Biochemist: The target is a DUF1643 domain-containing protein from the Terrabacteria group.

Target sequence: MLESGATFDDSGAYRYRLWRRWDARGSLLTFVMLNPSRADAQTNDPTIRRCIRFAQSWGYGALEVVNLFAYCTSKPAELRQAKKPVGESCDRILIESARSAQMILLAWGNHGQYQNRGKVASKLLAEVGPLHCLGLTQKGEPRHPLYLKRDIQPKPYSVP

Starting binder: RRRRAVATYPRPEQIKATKRQLRLVAYMLERLRRSGDRSPGSRAERAYYRQWRRELREQLAALQ

Predicted starting complex, target first:
Amino acid sequence: MLESGATFDDSGAYRYRLWRRWDARGSLLTFVMLNPSRADAQTNDPTIRRCIRFAQSWGYGALEVVNLFAYCTSKPAELRQAKKPVGESCDRILIESARSAQMILLAWGNHGQYQNRGKVASKLLAEVGPLHCLGLTQKGEPRHPLYLKRDIQPKPYSVP
Amino acid sequence: RRRRAVATYPRPEQIKATKRQLRLVAYMLERLRRSGDRSPGSRAERAYYRQWRRELREQLAALQ
């Protein structure tokens, strides 16, 4: 791992970006997830480990993880209880990360319907560049990367 | 394999993408203006989008 980091707000309750680079010259893949859990600048969780493996298998040299909601929690109920779960810098960071990425991959799952965040974010991001996903849930949301087959490939995503 | 970025798209598609990004930048600058936020962070964010707008205008001119 050549570079690892994460950007939090002053309180540590919000994580706006997480990044990992393993190839100095490789292209960037941006994952747009639901919200941060336990990963930080130096520590990976199971989801981040899975994202790294996918990005490596597809030939990327780095990833960034950005989110629909910047509020850190591993529990969906806590996300719904948070007063301001999105965070003030969230949309700006989504756009900045997507601008640098060779691929913008949406992977937030069904909870992306909460507060209409999936629709808001996909509309902004589609103006930056083409969108991809790892398939859709039965409700039409981009699938979360955990528990997907190891040989899955990104496919185009059309904003509904 | 590494992908070449903009050079792999046909010129009409590059023009369309550049114009789309100009609309996004315009949207973000207007949203910042409406907020009334005068903090150093907001000023830096406006400067970021103004610089990006300059680059996109140059890019669009070169494609036409």

Structural biologist: Every structure here, and every gain, loss or tie, is computed rather than measured.

Biochemist: What happens with the binder mutations R2->V, Y9->M, R20->K and Y48->L?

Structural biologist: Predicted binding is greatly reduced. In the starting binder, loop residues R2 and Y9 only graze the target, R20 in helix 1 rests against target E127, and Y48 in helix 2 meets target E96 and hydrogen-bonds to R99. The variant has no reliable placement, and no single mutation can be blamed.

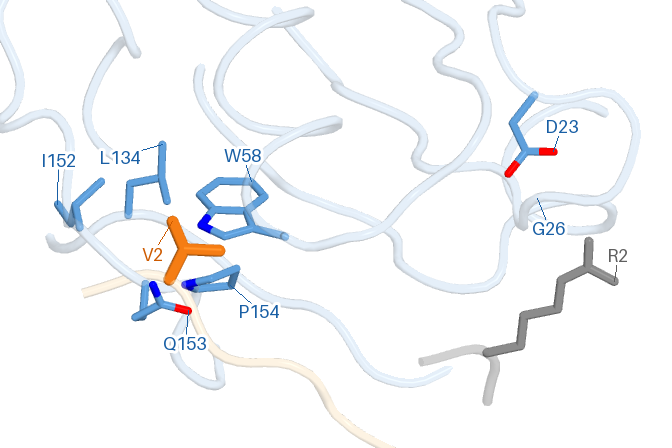
R2->V is overlaid on the earlier pose near target G26 and W58, with the old side chain gray, the new one orange and target residues blue. These views use one predicted model apiece and draw its polar contacts as dashes; the description keeps to bonds found in a majority of the models.

Biochemist: And L24->Y alone, in helix 1?

Structural biologist: It ranks far worse. Binder L24 sits against target I95 and E127, whereas the tyrosine design finds no convincing pose. The larger, hydroxyl-bearing ring probably fits poorly where leucine lies.

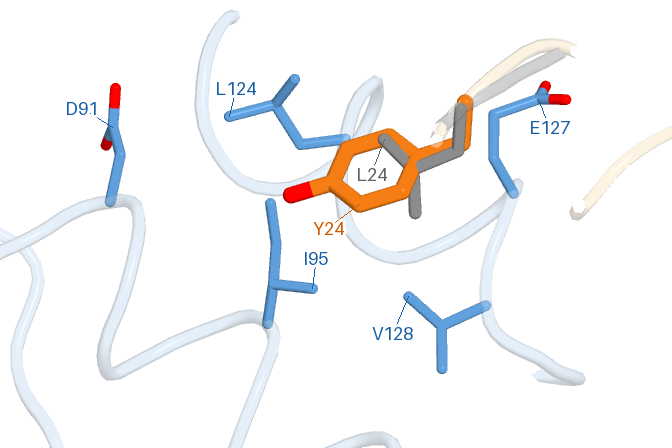
L24->Y is overlaid on the earlier pose beside target I95, L124 and E127.

Biochemist: How does Y48->R fare?

Structural biologist: It is predicted to destabilize the complex severely, leaving the binder's position uncertain. Arginine would bring positive charge close to target R92 and R99, so repulsion is a plausible cause.

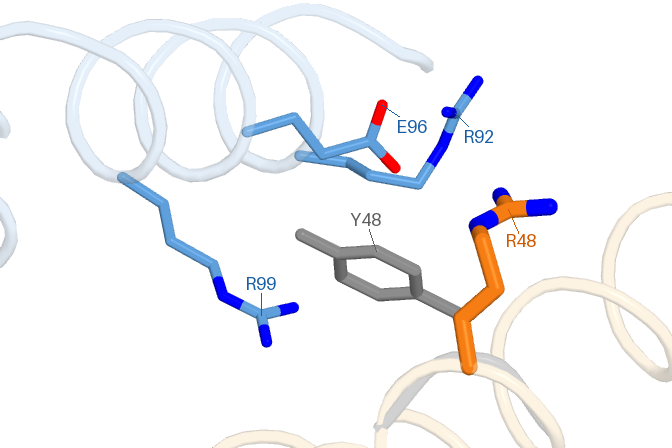
Y48->R is superimposed on the earlier pose with target R92, E96 and R99.

Biochemist: What about M28->R with E45->H, one in each helix?

Structural biologist: The pair underperforms badly in silico, with no dependable pose. Binder M28 normally covers target I95, and binder E45 forms a salt bridge with target R92. Putting charge on a hydrophobic patch or removing the acid could each be costly.

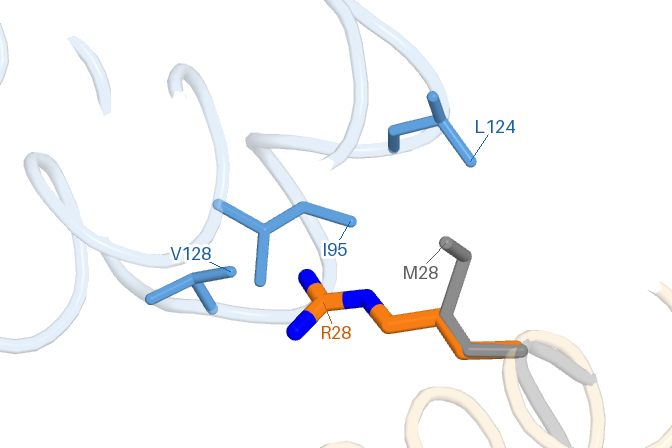
M28->R is overlaid on the earlier pose near target I95, L124 and V128.

Biochemist: Suppose we combine R2->E, R3->I, Y27->M and M28->Y?

Structural biologist: That design ranks worse and cannot be placed reliably. The binder's two loop arginines make little contact, while its Y27 and M28 lie against target L124 and I95. I suspect the helix mutations, though neither is isolated.

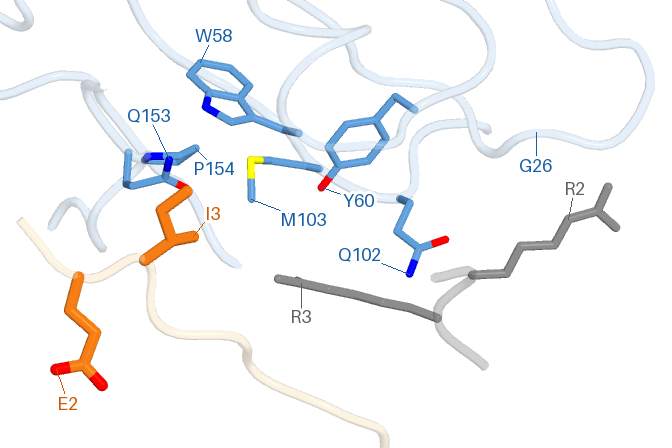
R2->E and R3->I are mapped onto the earlier pose near target W58, Y60 and Q102.

Biochemist: What does R3->Q do?

Structural biologist: Predicted binding is essentially unchanged, so the starting design remains the incumbent. Binder R3 has no steady partner, and glutamine merely brushes target R99.

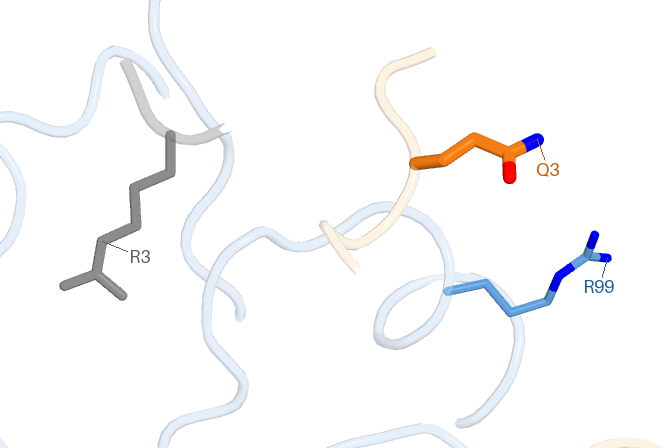
R3->Q appears beside target R99, with the old binder overlaid on the new pose.

Biochemist: And R2->V, R3->N, Q21->R and M28->L together?

Structural biologist: They rank about level with the incumbent and are not kept. Binder Q21 hydrogen-bonds to the backbone of target V128, and arginine reaches that of E127 too, but binder L28 scarcely reaches target I95. The pose shifts: binder R20 gains a salt bridge to target E127, while binder L24, Y27 and R31 lose some packing. Gains and losses may cancel.

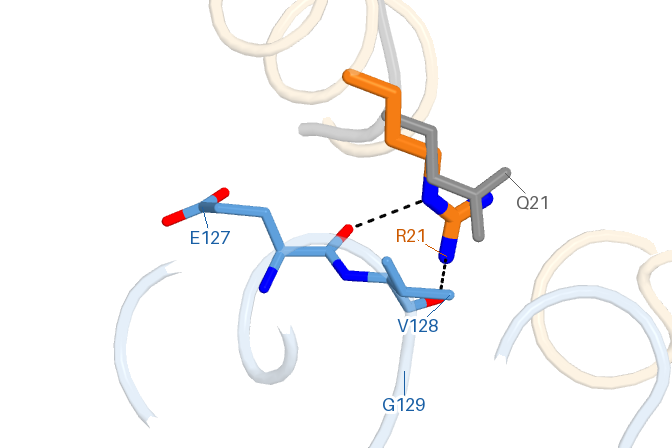
Q21->R is shown with target E127, V128 and G129.

Biochemist: What comes of E45->D?

Structural biologist: Predicted binding is greatly improved, making this the incumbent. The shorter acid keeps the salt bridge to target R92 and adds packing and a hydrogen bond with target S89. The binder shifts, so its S39 bonds to target E88, its R20 pairs with target E127 and its M28 reaches target L124, although its R31 stops packing against target D91. Shortening the side chain probably lets the whole binder seat better.

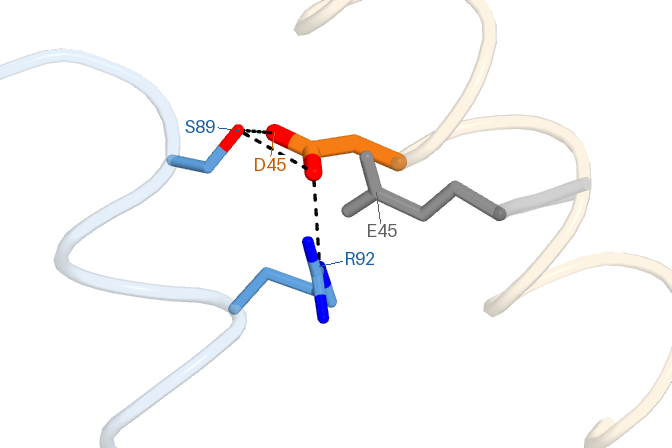
E45->D is shown with target S89 and R92.

Biochemist: With D45 in place, how about Y49->R in helix 2?

Structural biologist: It is far inferior by the score. Binder Y49 lies against target R92 and I95, and with arginine no clear pose emerges. A cation likely suits neither the positive neighbor nor the hydrophobic one.

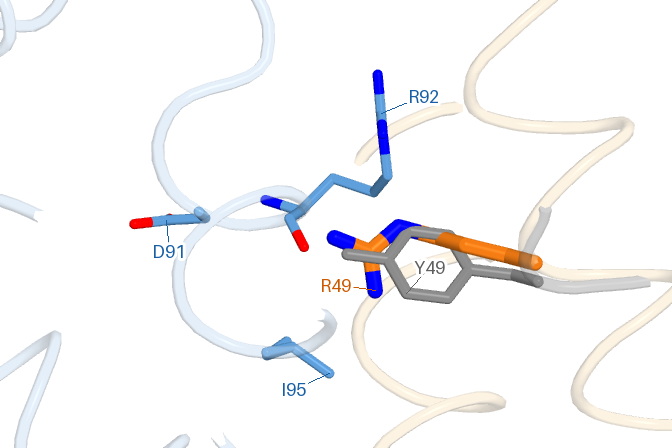
Y49->R is overlaid on the earlier pose beside target D91, R92 and I95.

Biochemist: What of R2->K, A5->G, R20->N and Y49->F?

Structural biologist: The ranking hardly moves, and the incumbent stays. Phenylalanine preserves the packing against target R92 and I95, suggesting the hydroxyl is dispensable. Binder N20 loses the salt bridge to target E127, but binder R23 forms one, perhaps compensating. Neither loop position has a steady contact before or after.

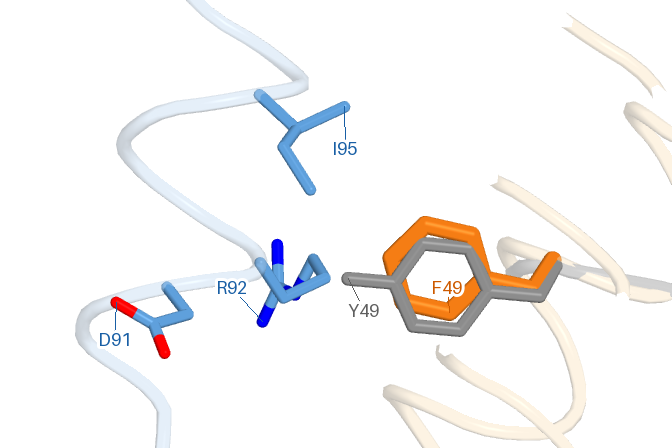
Y49->F is shown with target D91, R92 and I95.

Biochemist: And G41->E with Y49->W, both in helix 2?

Structural biologist: This design ranks far worse. Tryptophan still meets target R92 and I95, while binder position 41 trades a backbone hydrogen bond to target E88 for a bond to S89. Despite gains elsewhere, binder S39 loses target E88 and binder M28 loses target L124. Either larger side chain might disturb the seating.

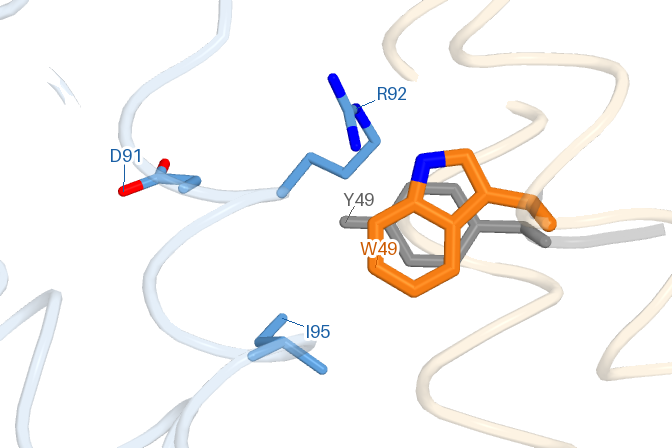
Y49->W is shown with target D91, R92 and I95.

Biochemist: How do Q21->L, L24->K, D45->W and Y49->D do together?

Structural biologist: Predicted binding is sharply reduced. All four positions leave their old partners as the binder adopts a different pose. Its W45 lies against target R50, R53, F54 and R150, its D49 pairs with target R50, and its K24 bonds to target Y147. These contacts apparently cannot replace the original ones.

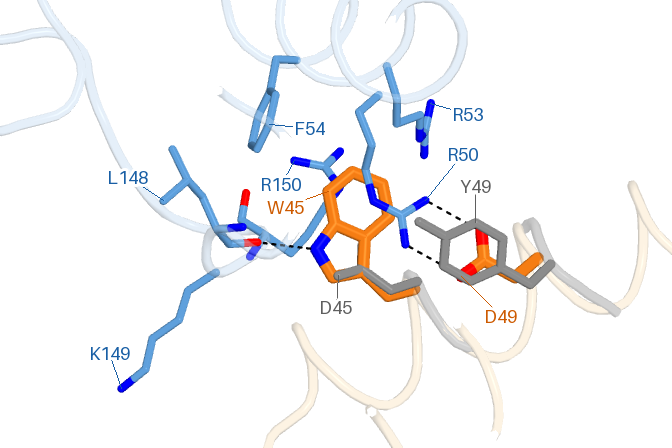
D45->W and Y49->D appear near target R50, R53, F54 and R150, with the old binder overlaid on the new pose.

Biochemist: What about R3->N, R4->P, D37->S and P40->R?

Structural biologist: This design outperforms the incumbent in silico and replaces it. Three previously unengaged loop positions find partners: binder N3 hydrogen-bonds to the backbone of target A98 and A101, binder P4 nestles against target S100, A101 and Q102, and binder S37 bonds to target E88. In helix 2, binder R40 forms a salt bridge with target D10, where proline only skimmed E88. Proline at position 4 may stiffen the loop, and serine may suit an acidic neighbor better than aspartate, but the credit belongs to the set.

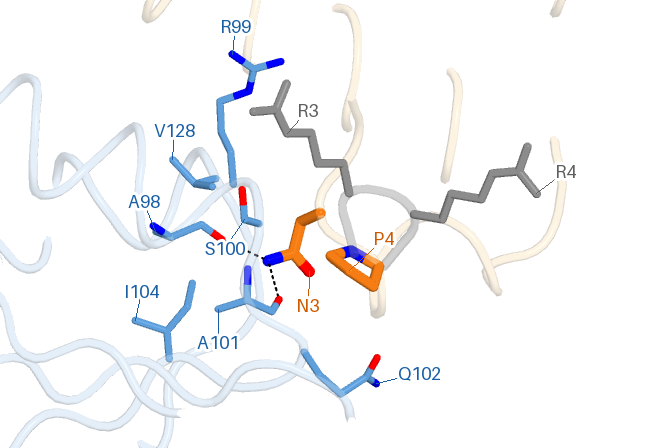
R3->N and R4->P appear along target A98 to Q102, with the old binder overlaid on the new pose.

Biochemist: On that background, what do R2->M and Y48->L do?

Structural biologist: They are predicted to stabilize the complex, and both carry forward. Binder position 2 still only grazes target R99. Leucine keeps target R92 but gives up tyrosine's contacts with E96 and R99, while binder W52 gains packing against target R92 and E96. The smaller residue may make room for that ring. Y48->L also appears in the first design, which ranks far worse, so its companions or background seem to matter.

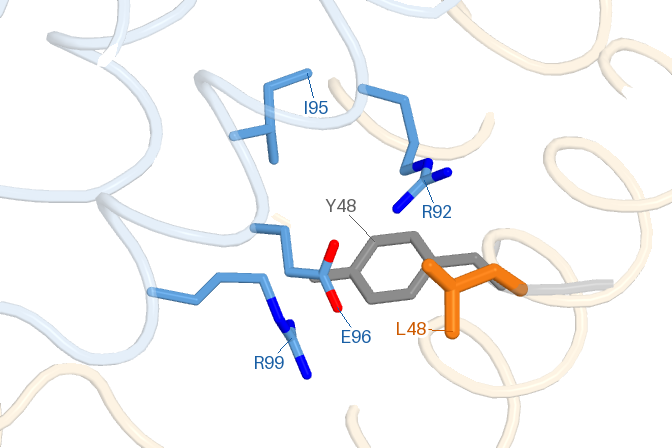
Y48->L is shown with target R92, I95, E96 and R99.

Biochemist: And Q21->R on its own?

Structural biologist: It underperforms heavily in silico. Glutamine's hydrogen bond to the backbone of target V128 disappears, and arginine lands near the like-charged target R99. Binder D45 also loses its bond to target S89. In the earlier design carrying this mutation, arginine reaches the backbone instead, which may explain why it is tolerated there.

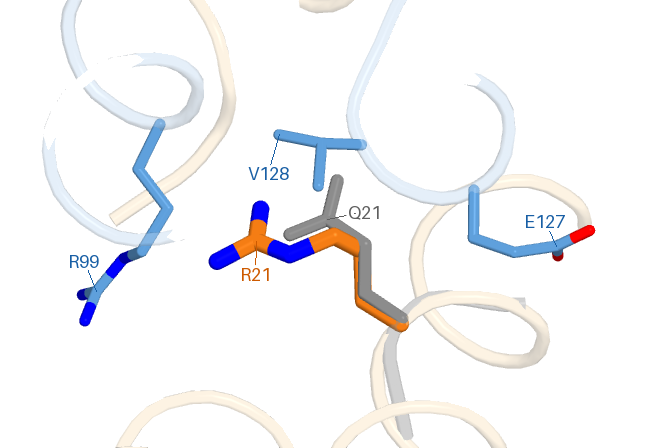
Q21->R is shown with target R99, E127 and V128.

Biochemist: What happens with R1->M and A5->M?

Structural biologist: Predicted binding is about the same, so neither is kept. Binder M5 retains alanine's contact with target P130 and adds Q102, while position 1 stays marginal beside target R99. The contacts do not explain why the extra packing brings no benefit.

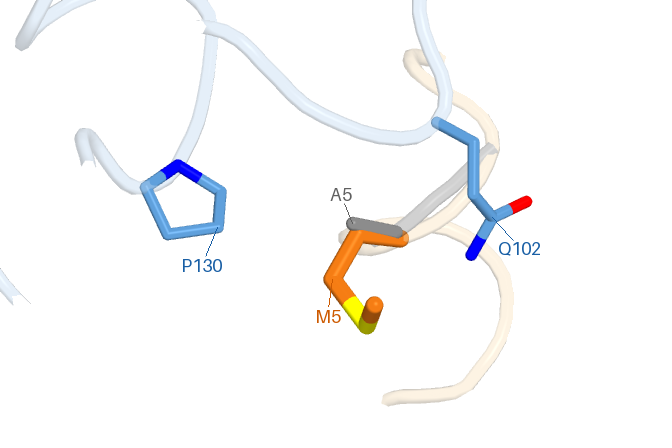
A5->M is shown with target Q102 and P130.

Biochemist: Which design ranks best overall?

Structural biologist: The one carrying R2->M, R3->N, R4->P, D37->S, P40->R, E45->D and Y48->L. It ranks far better than the start, with a confidently predicted interface.

Its sequence: RMNPAVATYPRPEQIKATKRQLRLVAYMLERLRRSGSRSRGSRADRALYRQWRRELREQLAALQ

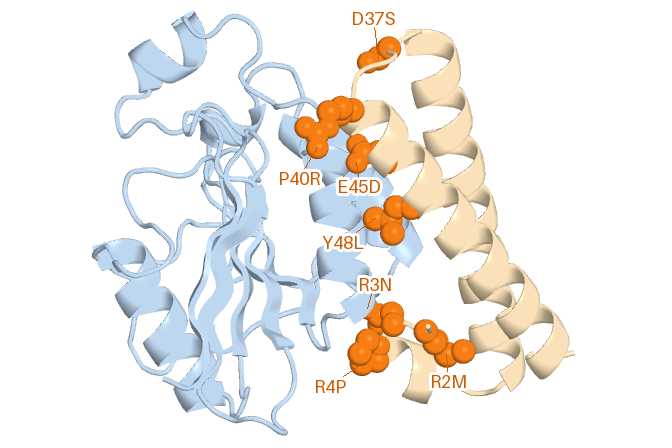
The whole complex shows the target in pale blue and the binder in pale orange, with side chains that differ from the start as orange spheres.

Biochemist: So what does this target want from a binder?

Structural biologist: The predictions favor a hydrophobic center with polar partners around it. Binder L24, Y27, M28 and W52 cover target I95 and L124, while leucine at binder position 48 and tyrosine or phenylalanine at 49 lie against target R92. The clearest single gain is a short acid at binder position 45, joining target S89 and R92. Binder R20, R31 and E55 pair with target E127, D91 and R99, respectively. Neutral amides at binder positions 3 and 21 bond to target backbone, binder P4 fits against the neighboring loop, and binder serines 37, 39 and 42 bond to target E88.

The predictions disfavor tyrosine at binder position 24, arginine at 48 or 49, and arginine at 21 when it sits near target R99. Arginine or tyrosine at binder position 28, and enlarging 41 and 49 together, also look risky, though that evidence comes only from combined mutations.